Interviewer: What is the target, and where is its site?

Designer: It is a DUF4286 domain-containing protein. The site spans a helical stretch, a loop and a strand.

Interviewer: The target sequence is: MDVIAYEVNLFVQQAILDEYRPWLDAHVRAMCALPGFLGAEWFERSDPAAADDEVVFCVHYRLTDEAALADYFRDHAAHMRADGVARFGDRFRADRRVLRSLARY

The starting antibody Fv is: VH: QITLKESGPTLVKPTQTLTLTCTFSGFSLNRVDIGVSWIRQPPGKALEWLASIEFLDVKYNNPSLKSRLTVTKDTSKNQVVLTMTNMDPVDTATYYCARTKEDNYDSYYFDVWGQGTLVTVSS VL: DIQMTQSPSSLSTSVGDRVTITCRASQGVYRAVAWYQQKPGKAPKLLIYAGSRLHSGVASRFSGSGSGTDFTFTISSLQPEDVATYFCQQSLLNTFTFGQGTKLEIK

Predicted starting complex, target first:
């Protein structure tokens, strides 16, 4: 079973950053406590550059396998996503990718 | 070009099980933001969502009908199958399959629909 | 279960008029609302998603607004081809509920 990277790219308006950063830290910690999550790394994207009024964060979550990711989508994703939407509305958006680990050096 | 088409029986007796097949083309269910849903519409009434199947075989059913519904997929045939048990005359409706999309703001919508198939439940 | 209540249930107005249709959700759904047009004997057609975003190929006279519980769909200048039934739909928590529909006719 190959480790899965669940990559979440967050396009966040500058105006909400002071509230968003501590919220995202807590959110990532909560995600990593879910079944099948091995950890995460949070990046700020420097290139390609964000739009002038945005910052782009990238969170790489690691999961044990595809089954764990499917369980997350079925059992947790809607509630986890609802918290951010409730707090920030459309002042952020998310683009998501799923990657399968082939090797680690 | 994206298409979906419903097929199956048009007349079913009360208590029987309905099986409908959605055959689609022009897209894949191997995308994190793509699914197929079943929606029905009784004549002259509102649309009612029944069930969805998406990436990694993740499934969602309408809670009010949960025990009656099974949705499965066959990716080799580009098909999604709905099974609905214990049919009743109130289940008479046009049954649609539709492509389900997730946008970047965590909402979902049905952007391409099949033409629908009328299923009549009658003695 | 989240209910979507549309208003009005039917509407008759003139070509060129502004049309407004509303949906109220029984609980907050943020911006997770879509709007559909359905002509007799046809499948629904998506017009608006995420509360206010125009679907590709849809005429600019159609618009949507709102968040939370109250949503508005607008046709800025009614055209003859806009005669149809219109539905809202919510998508919170991966469950989907449609409004009962608004039948739009021309006087």
């Amino acid at each position: 079973m190959d480790v899965i990277a669940y990559e979440v790219n967050l396009f966040v308006q500058q105006a909400i950053l002071d509230e968003y950063r501590p919220w995202l830290d807590a959110h990532v910690r909560a995600m990593c406590a879910l079944p099948g999550f091995l950890g995460a790394e949070w990046f700020e994207r420097s290139d390609p550059a964000a739009a002038d009024d945005e910052v782009v964060f990238c969170v790489h979550y690691r999961l044990t396998d595809e089954a764990a990711l499917a369980d997350y989508f079925r059992d947790h994703a809607a509630h986890m996503r609802a918290d951010g939407v409730a707090r920030f509305g459309d002042r952020f958006r998310a683009d998501r990718r799923v990657l399968r680990s082939l090797a680690r050096y | 070009q994206i298409t979906l088409k419903e097929s199956g029986p048009t007349l079913v007796k009360p208590t029987q099980t309905l099986t409908l097949t959605c055959t689609f083309s022009g897209f894949s269910l191997n995308r994190v933001d793509i699914g197929v849903s079943w929606i029905r519409q009784p004549p002259g009434k509102a649309l009612e969502w029944l069930a969805s199947i998406e990436f990694l075989d993740v499934k969602y059913n309408n809670p009010s009908l949960k025990s009656r519904l099974t949705v499965t997929k066959d990716t080799s045939k580009n098909q999604v199958v709905l099974t609905m048990t214990n049919m009743d005359p109130v289940d008479t409706a046009t049954y649609y399959c539709a492509r389900t999309k997730e946008d970047n703001y965590d909402s979902y919508y049905f952007d391409v629909w099949g033409q629908g198939t009328l299923v009549t439940v009658s003695s | 279960d989240i209910q979507m209540t549309q208003s009005p249930s039917s509407l008759s107005t003139s070509v060129g008029d502004r049309v407004t249709i509303t949906c109220r959700a029984s609980q907050g759904v943020y911006r997770a609302v879509a709007w559909y047009q359905q002509k007799p004997g046809k499948a629904p057609k998506l017009l608006i998603y995420a509360g206010s975003r125009l679907h590709s190929g849809v005429a600019s006279r159609f618009s949507g607004s709102g968040s939370g519980t109250d949503f508005t769909f607008t046709i800025s200048s009614l055209q003859p081809e806009d005669v149809a039934t219109y539905f809202c739909q919510q998508s919170l928590l991966n469950t989907f509920t449609f409004g009962q529909g608004t039948k739009l006719e021309i006087k």

How should I read the results?

Designer: All structures and binding effects are computed, and only experiments could confirm them. H: and L: mark the antibody's heavy and light chains, target residues have no prefix, and numbering is sequential along each chain. Each mutant is compared with the parent sequence, the best design so far.

Interviewer: What's the binding outcome of H:Tyr60Asp with H:Asp106Gln?

Designer: A predicted reduction. In CDR-H2, H:Tyr60 hydrogen-bonds to the Phe73 backbone, which the shorter aspartate does not. In CDR-H3, glutamine still rests against Arg81 and Val85, but the salt bridge to Arg96 becomes a hydrogen bond. Either loss could be responsible.

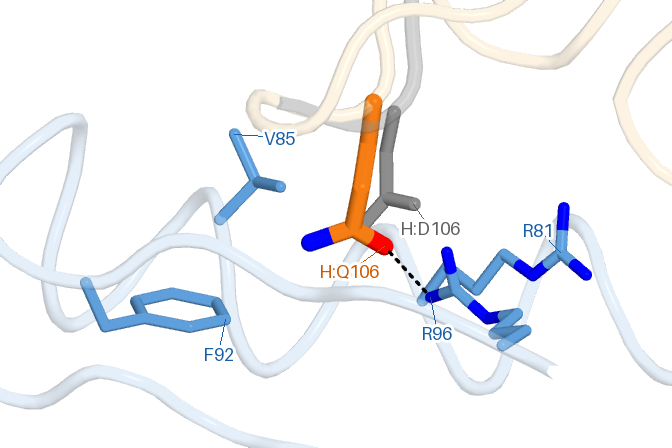
H:Asp106Gln beside Arg81, Val85, Phe92 and Arg96, with the old side chain gray, the new one orange and target residues blue. In every panel, a dashed line is a polar contact in that particular model; the discussion ignores those that don't recur across predictions.

Interviewer: Before I order H:Phe55Leu with L:Leu93Val, does the pair hurt binding?

Designer: Yes, predicted binding suffers. H:Phe55 lies against Phe73 and Val98, whereas leucine only grazes Val98. In CDR-L3, valine loses leucine's contacts with Ala78 and His79. Both replacements stay hydrophobic but seem too small to cover the same surface.

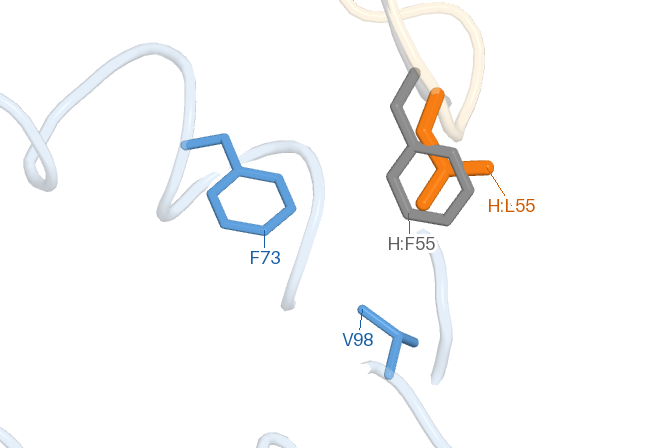
H:Phe55Leu beside Phe73 and Val98.

Interviewer: Is it true that H:Tyr60Asp with H:Glu102Gln would leave binding unaffected?

Designer: No, binding is expected to drop sharply. The Phe73 hydrogen bond goes again, and neutral glutamine gives up the salt bridges from H:Glu102 to Arg81 and Arg96. That suggests these arginines need negative charge nearby.

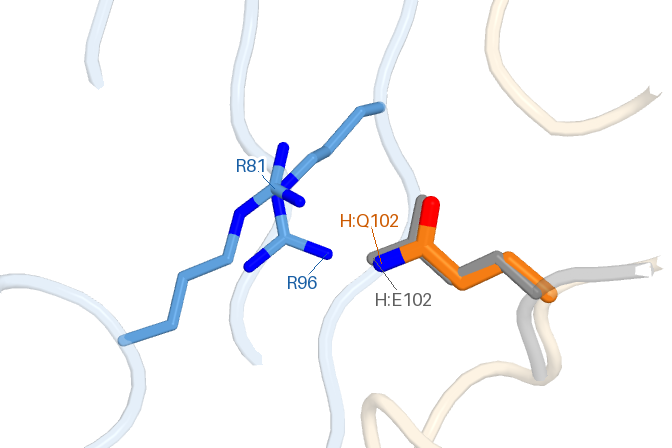
H:Glu102Gln beside Arg81 and Arg96.

Interviewer: Evaluate the effect of H:Val58Lys with H:Tyr108Gln on affinity.

Designer: Predicted affinity decreases greatly. H:Val58 nestles against Ala70, Phe73 and Arg74, while lysine, perhaps unwelcome near positive Arg74, keeps only Phe73. Glutamine loses the hydrogen bond from H:Tyr108 to Arg81. Although H:Asp106 gains a salt bridge to Arg81, H:Glu102 loses its bridge to Arg96 and H:Tyr60 its hydrogen bond.

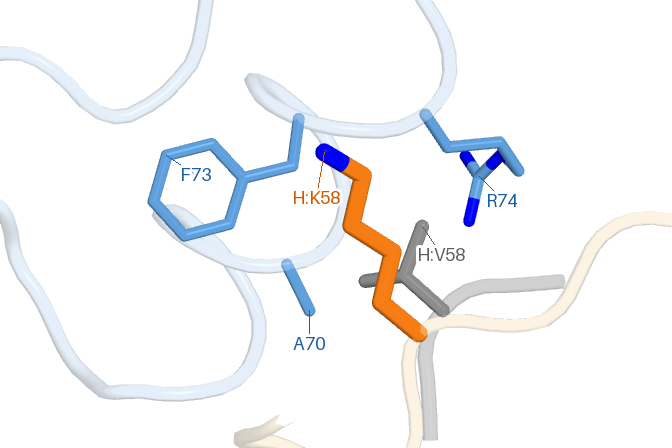
H:Val58Lys beside Ala70, Phe73 and Arg74.

Interviewer: What happens to binding with H:Phe55Leu and H:Asp106Gly?

Designer: It is predicted to fall. Leucine again lets go of Phe73. Glycine, having no side chain, loses the Arg96 salt bridge and the contacts with Arg81 and Val85. Nearby, H:Tyr105 picks up Phe92 while H:Asn104 leaves Arg93.

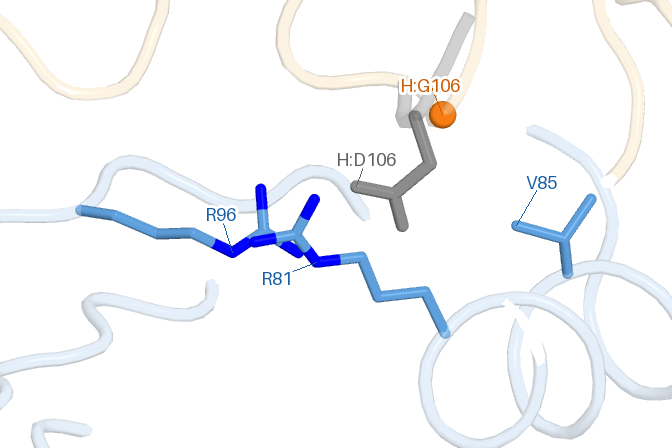
H:Asp106Gly beside Arg81, Val85 and Arg96.

Interviewer: Before H:Asn104Glu with L:Ala32Leu goes on the order sheet, does it hurt binding?

Designer: No, it is predicted to help, and this mutant becomes the parent sequence. In CDR-L1, leucine reaches Val85 where alanine has no steady contact, plausibly burying more hydrophobic surface. Glutamate keeps the Arg93 contact and the backbone-to-backbone hydrogen bond with Ala94. Elsewhere, L:Arg53 gains a salt bridge to Asp90 and H:Glu102 loses one to Arg96. Neither substitution can be credited alone.

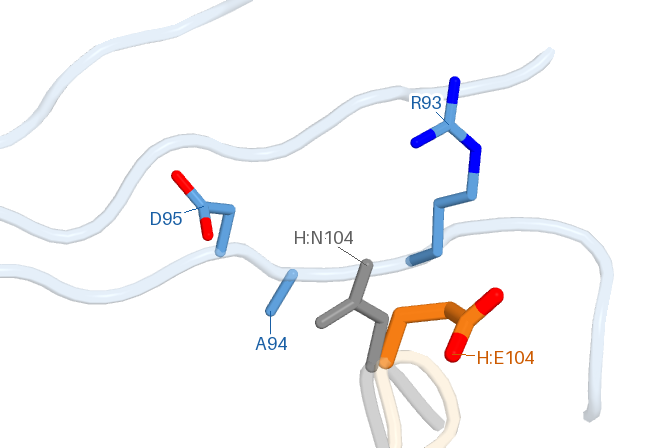
H:Asn104Glu beside Arg93, Ala94 and Asp95.

Interviewer: Would H:Tyr108Lys with L:Arg31Ile leave binding unaffected?

Designer: No, predicted binding rises, and both join the parent sequence. L:Arg31 forms a salt bridge with Asp90, while isoleucine lies across Val85, Gly89 and Asp90. Nonpolar packing may be worth more here than the charge pair. H:Tyr108 by now only brushes Arg81, so little seems lost when lysine makes no steady contact.

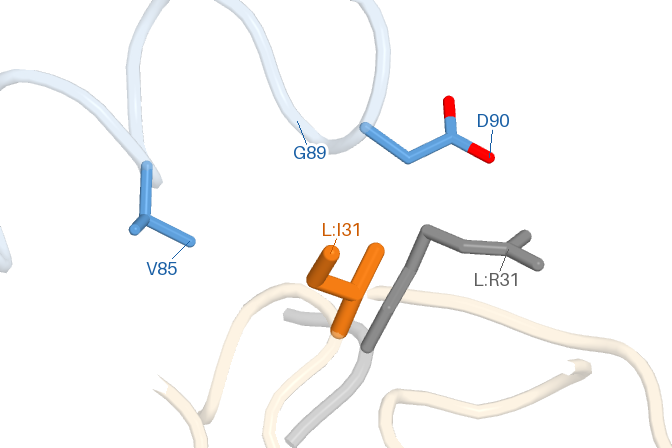
L:Arg31Ile beside Val85, Gly89 and Asp90.

Interviewer: Evaluate H:Leu56Tyr with H:Glu104Ile for affinity.

Designer: Computed affinity decreases steeply. Tyrosine meets the same residues as leucine: Glu66, Leu69, Ala70 and Phe73. Isoleucine keeps the backbone hydrogen bond and adds packing with Phe11, Ala94 and Asp95. H:Val58 loses Ala70, possibly through crowding, but the contacts don't explain so large a drop.

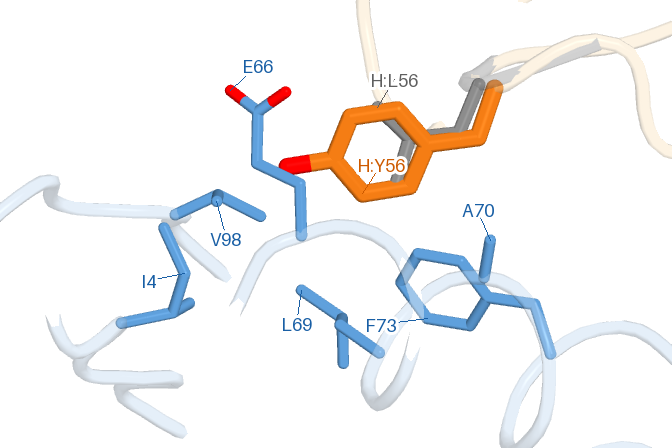
H:Leu56Tyr beside Glu66, Leu69, Ala70 and Phe73.

Interviewer: What's the binding outcome of H:Glu104Asn with L:Leu92Phe?

Designer: A predicted reduction. The restored asparagine keeps the backbone hydrogen bond and packs against Ala94 again, and phenylalanine settles on Ala82, which leucine only skims. These gains don't account for the result. Losing negative charge near Arg93 might, as might the ring's bulk.

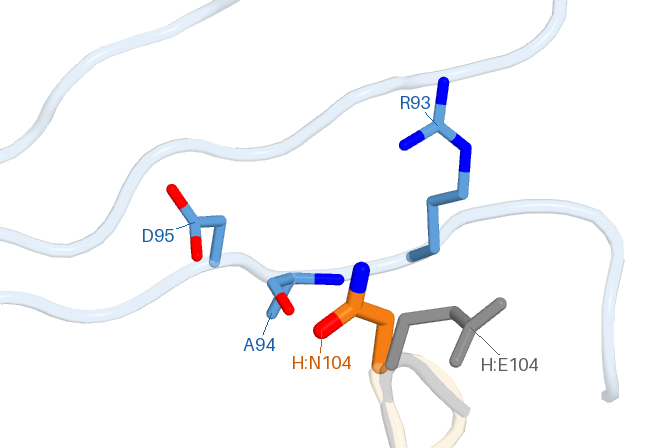
H:Glu104Asn beside Arg93, Ala94 and Asp95.

Interviewer: Before I order H:Tyr60His with L:Tyr30Pro, does it cost any binding?

Designer: No, it's essentially neutral in the prediction, so the parent sequence stays. Histidine loses the Phe73 hydrogen bond, while proline preserves tyrosine's contacts with Val85 and Ala86. H:Asp106 also gains contact with Val85. The hydrogen bond may be dispensable, or its loss may be offset.

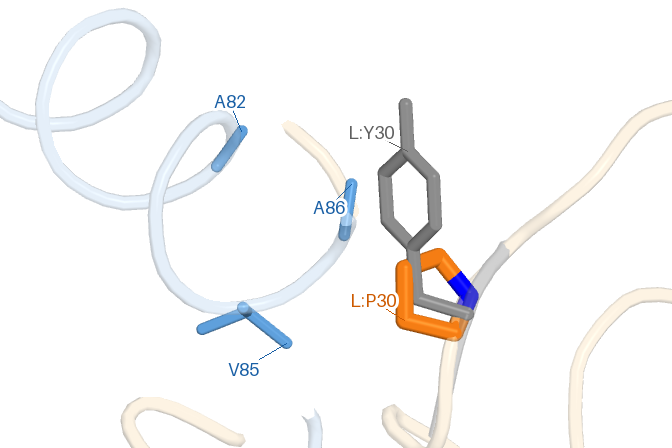
L:Tyr30Pro beside Ala82, Val85 and Ala86.

Interviewer: Is it true that H:Phe55Leu with L:Leu93Ile would leave binding unchanged?

Designer: No, modelled binding drops. H:Leu55 hardly reaches Val98 and misses Phe73, while L:Ile93 holds Ala78 but not His79. H:Phe55Leu fares poorly with different partners, which suggests the aromatic ring matters without isolating it.

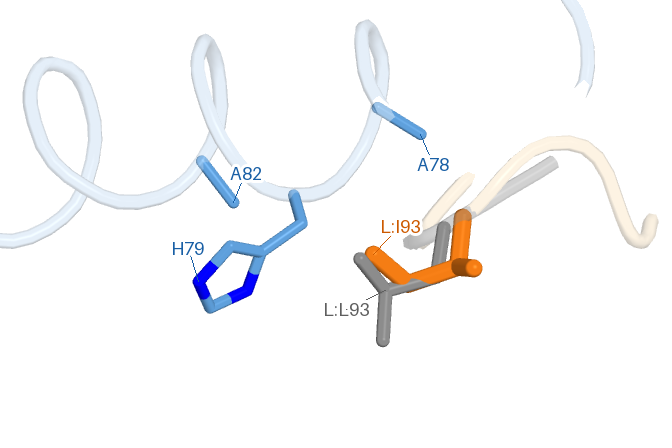
L:Leu93Ile beside Ala78, His79 and Ala82.

Interviewer: Assess what H:Asp103Ser with L:Arg53His does to affinity.

Designer: Predicted affinity increases, and both enter the parent sequence. In CDR-L2, histidine replaces the salt bridge to Asp90 with a hydrogen bond. Neither H:Asp103 nor its replacement steadily touches the target, yet H:Asp33 gains a salt bridge to Arg96. Removing a charge from the acidic CDR-H3 may help indirectly.

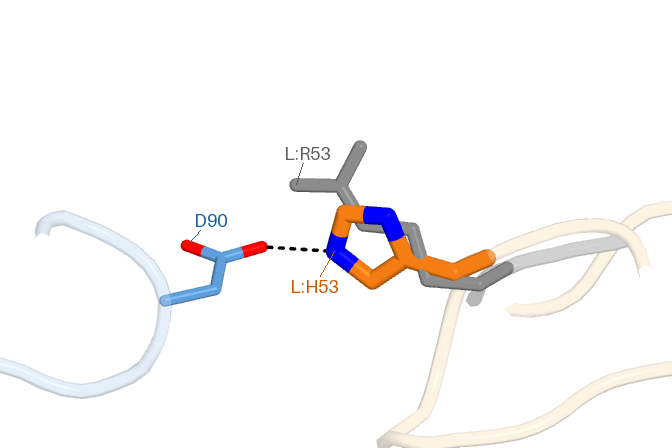
L:Arg53His beside Asp90.

Interviewer: What's the binding outcome of L:Ser52Lys with L:Leu93Ile?

Designer: No meaningful shift is predicted, so neither is kept. Lysine forms a salt bridge with Asp90, which serine scarcely reaches, and isoleucine this time retains both Ala78 and His79. The new bridge may simply repay the cost of taking its charges out of water.

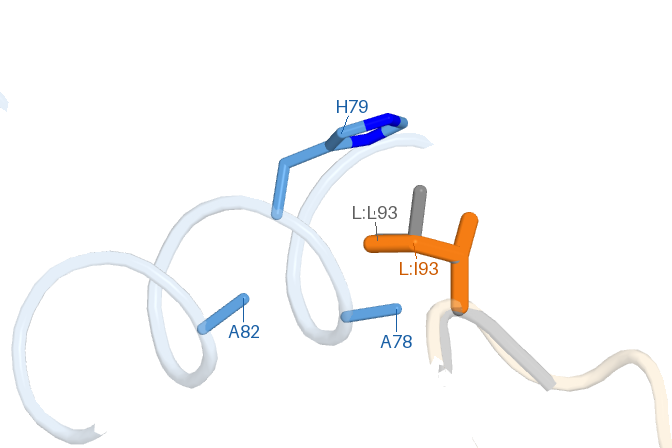
L:Leu93Ile beside Ala78, His79 and Ala82.

Interviewer: Before I add L:Ile31Phe with L:His53Ala to the order, does it hurt binding?

Designer: Yes, binding is expected to suffer. Phenylalanine covers Val85, Gly89 and Asp90, as isoleucine does, but alanine's methyl group cannot hydrogen-bond to Asp90. H:Asp33 also loses its Arg96 bridge, and H:Glu102 its packing against Arg81. The lost polar contacts are a plausible cause.

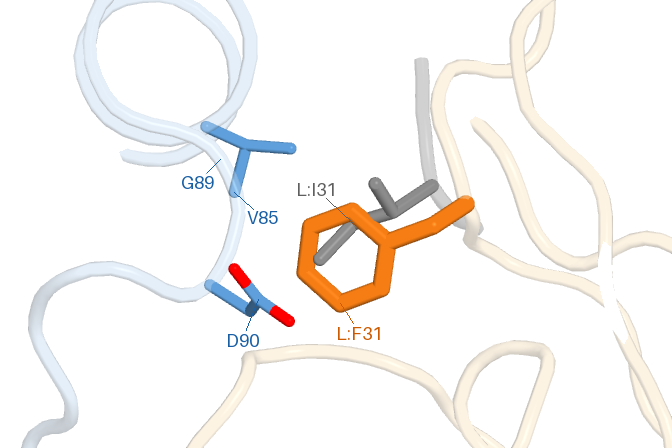
L:Ile31Phe beside Val85, Gly89 and Asp90.

Interviewer: Would binding be unaffected by H:Val32Thr with H:Tyr105Glu?

Designer: No, predicted binding falls a long way. In CDR-H1, H:Val32 now sits against Phe73, Arg96 and Val98, which polar threonine merely grazes. H:Tyr105 spans Asp90, Phe92 and Arg93, while glutamate keeps only the like-charged Asp90. H:Glu104 gains a salt bridge to Arg93 but comes close to negative Asp95, and H:Asp33 loses its bridges to Arg81 and Arg96. Both substitutions probably sacrifice useful nonpolar surface.

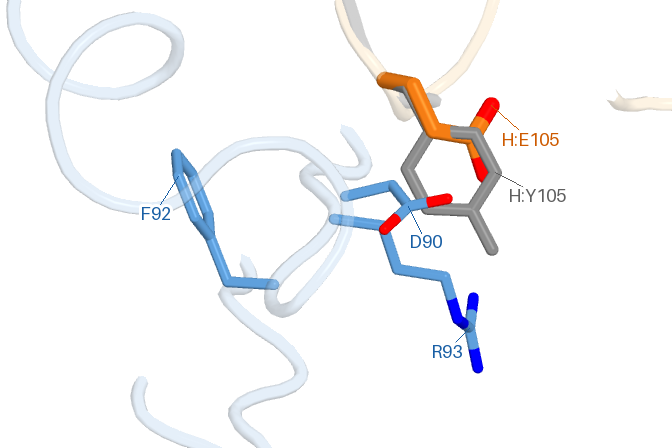
H:Tyr105Glu beside Asp90, Phe92 and Arg93.

Interviewer: Evaluate the effect of H:Leu56Trp with L:Leu93Gln on affinity.

Designer: Computed affinity decreases. Tryptophan loses Glu66, and its bulk may disturb its surroundings, since H:Phe55 leaves Phe73 and both H:Val32 and H:Asp33 leave Arg96. Polar glutamine makes only glancing contact with Ala78 and His79, where leucine rests steadily.

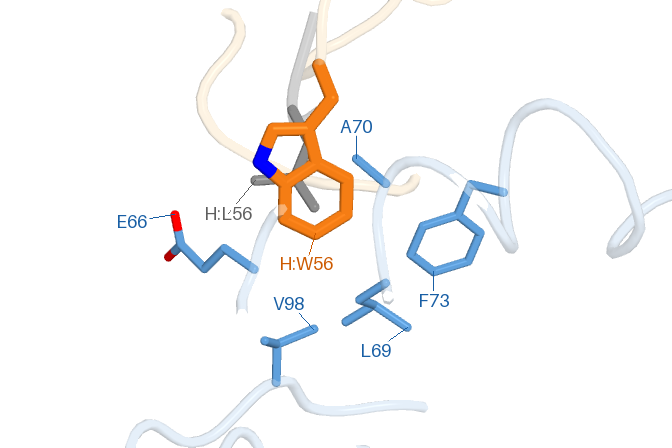
H:Leu56Trp beside Glu66, Leu69, Ala70 and Phe73.

Interviewer: What happens to binding with H:Asn30Ser and H:Glu102Asp?

Designer: No real change is predicted, and the parent sequence stands. Neither H:Asn30 nor serine has a steady target contact. Aspartate gives up glutamate's packing against Arg81 but keeps the salt bridge, while H:Asp33 loses both of its bridges. Set beside the glutamine mutant, this suggests charge matters more than length at H:Glu102.

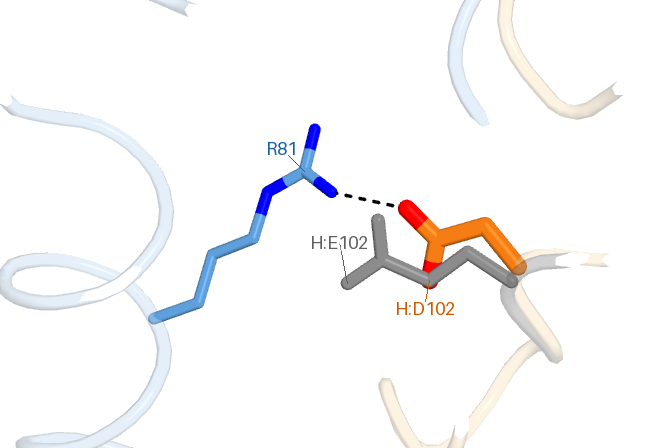
H:Glu102Asp beside Arg81.

Interviewer: Before I order H:Val32Leu with L:Leu32Phe, does the pair hurt binding?

Designer: No, it is predicted to be essentially neutral, and neither is kept. H:Leu32 adds Arg97 to valine's contacts, and L:Phe32 reaches Ala82 as well as Val85. But H:Asp33 loses Arg96, H:Phe55 loses Val98 and H:Val58 loses Ala70, so gains and losses may cancel.

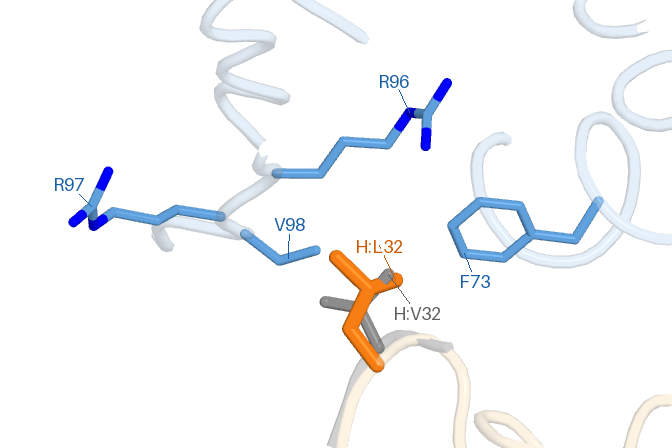
H:Val32Leu beside Phe73, Arg96, Arg97 and Val98.

Interviewer: Which design is best overall?

Designer: The one carrying H:Asp103Ser, H:Asn104Glu, H:Tyr108Lys, L:Arg31Ile, L:Ala32Leu and L:Arg53His. It is predicted to bind far better than the start, with a confidently modelled interface. Its sequence is: VH: QITLKESGPTLVKPTQTLTLTCTFSGFSLNRVDIGVSWIRQPPGKALEWLASIEFLDVKYNNPSLKSRLTVTKDTSKNQVVLTMTNMDPVDTATYYCARTKESEYDSKYFDVWGQGTLVTVSS VL: DIQMTQSPSSLSTSVGDRVTITCRASQGVYILVAWYQQKPGKAPKLLIYAGSHLHSGVASRFSGSGSGTDFTFTISSLQPEDVATYFCQQSLLNTFTFGQGTKLEIK

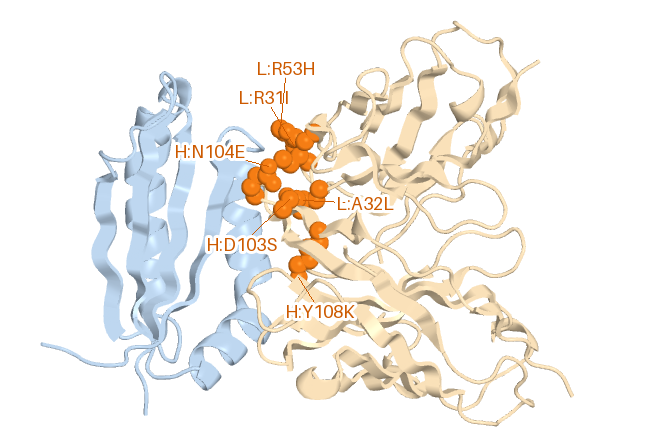
The final complex, with the target pale blue, the binder pale orange and side chains that differ from the start as orange spheres.

Interviewer: What does this target want from a binder?

Designer: The substitutions come in pairs, so each position's preference is an inference. Around Phe73 and Val98, the predictions favor a closely fitted hydrophobic cluster: aromatic H:Phe55 with aliphatic H:Val32, H:Leu56 and H:Val58. Facing Arg81 and Arg96, they favor the acidic H:Asp33, H:Glu102 and H:Asp106. Along the strand, H:Glu104 pairs with the Ala94 backbone and the H:Tyr105 ring covers Phe92 and Arg93.

On the light chain, they favor nonpolar L:Ile31 and L:Leu32 against Val85, L:Leu93 against Ala78 and His79, and a hydrogen-bonding partner such as L:His53 for Asp90. They argue against removing the charge of H:Glu102 or H:Asp106, shrinking H:Phe55, replacing H:Leu56 with a large ring, or making the hydrophobic contacts polar. Extra contacts and salt bridges alone do not reliably improve predicted binding.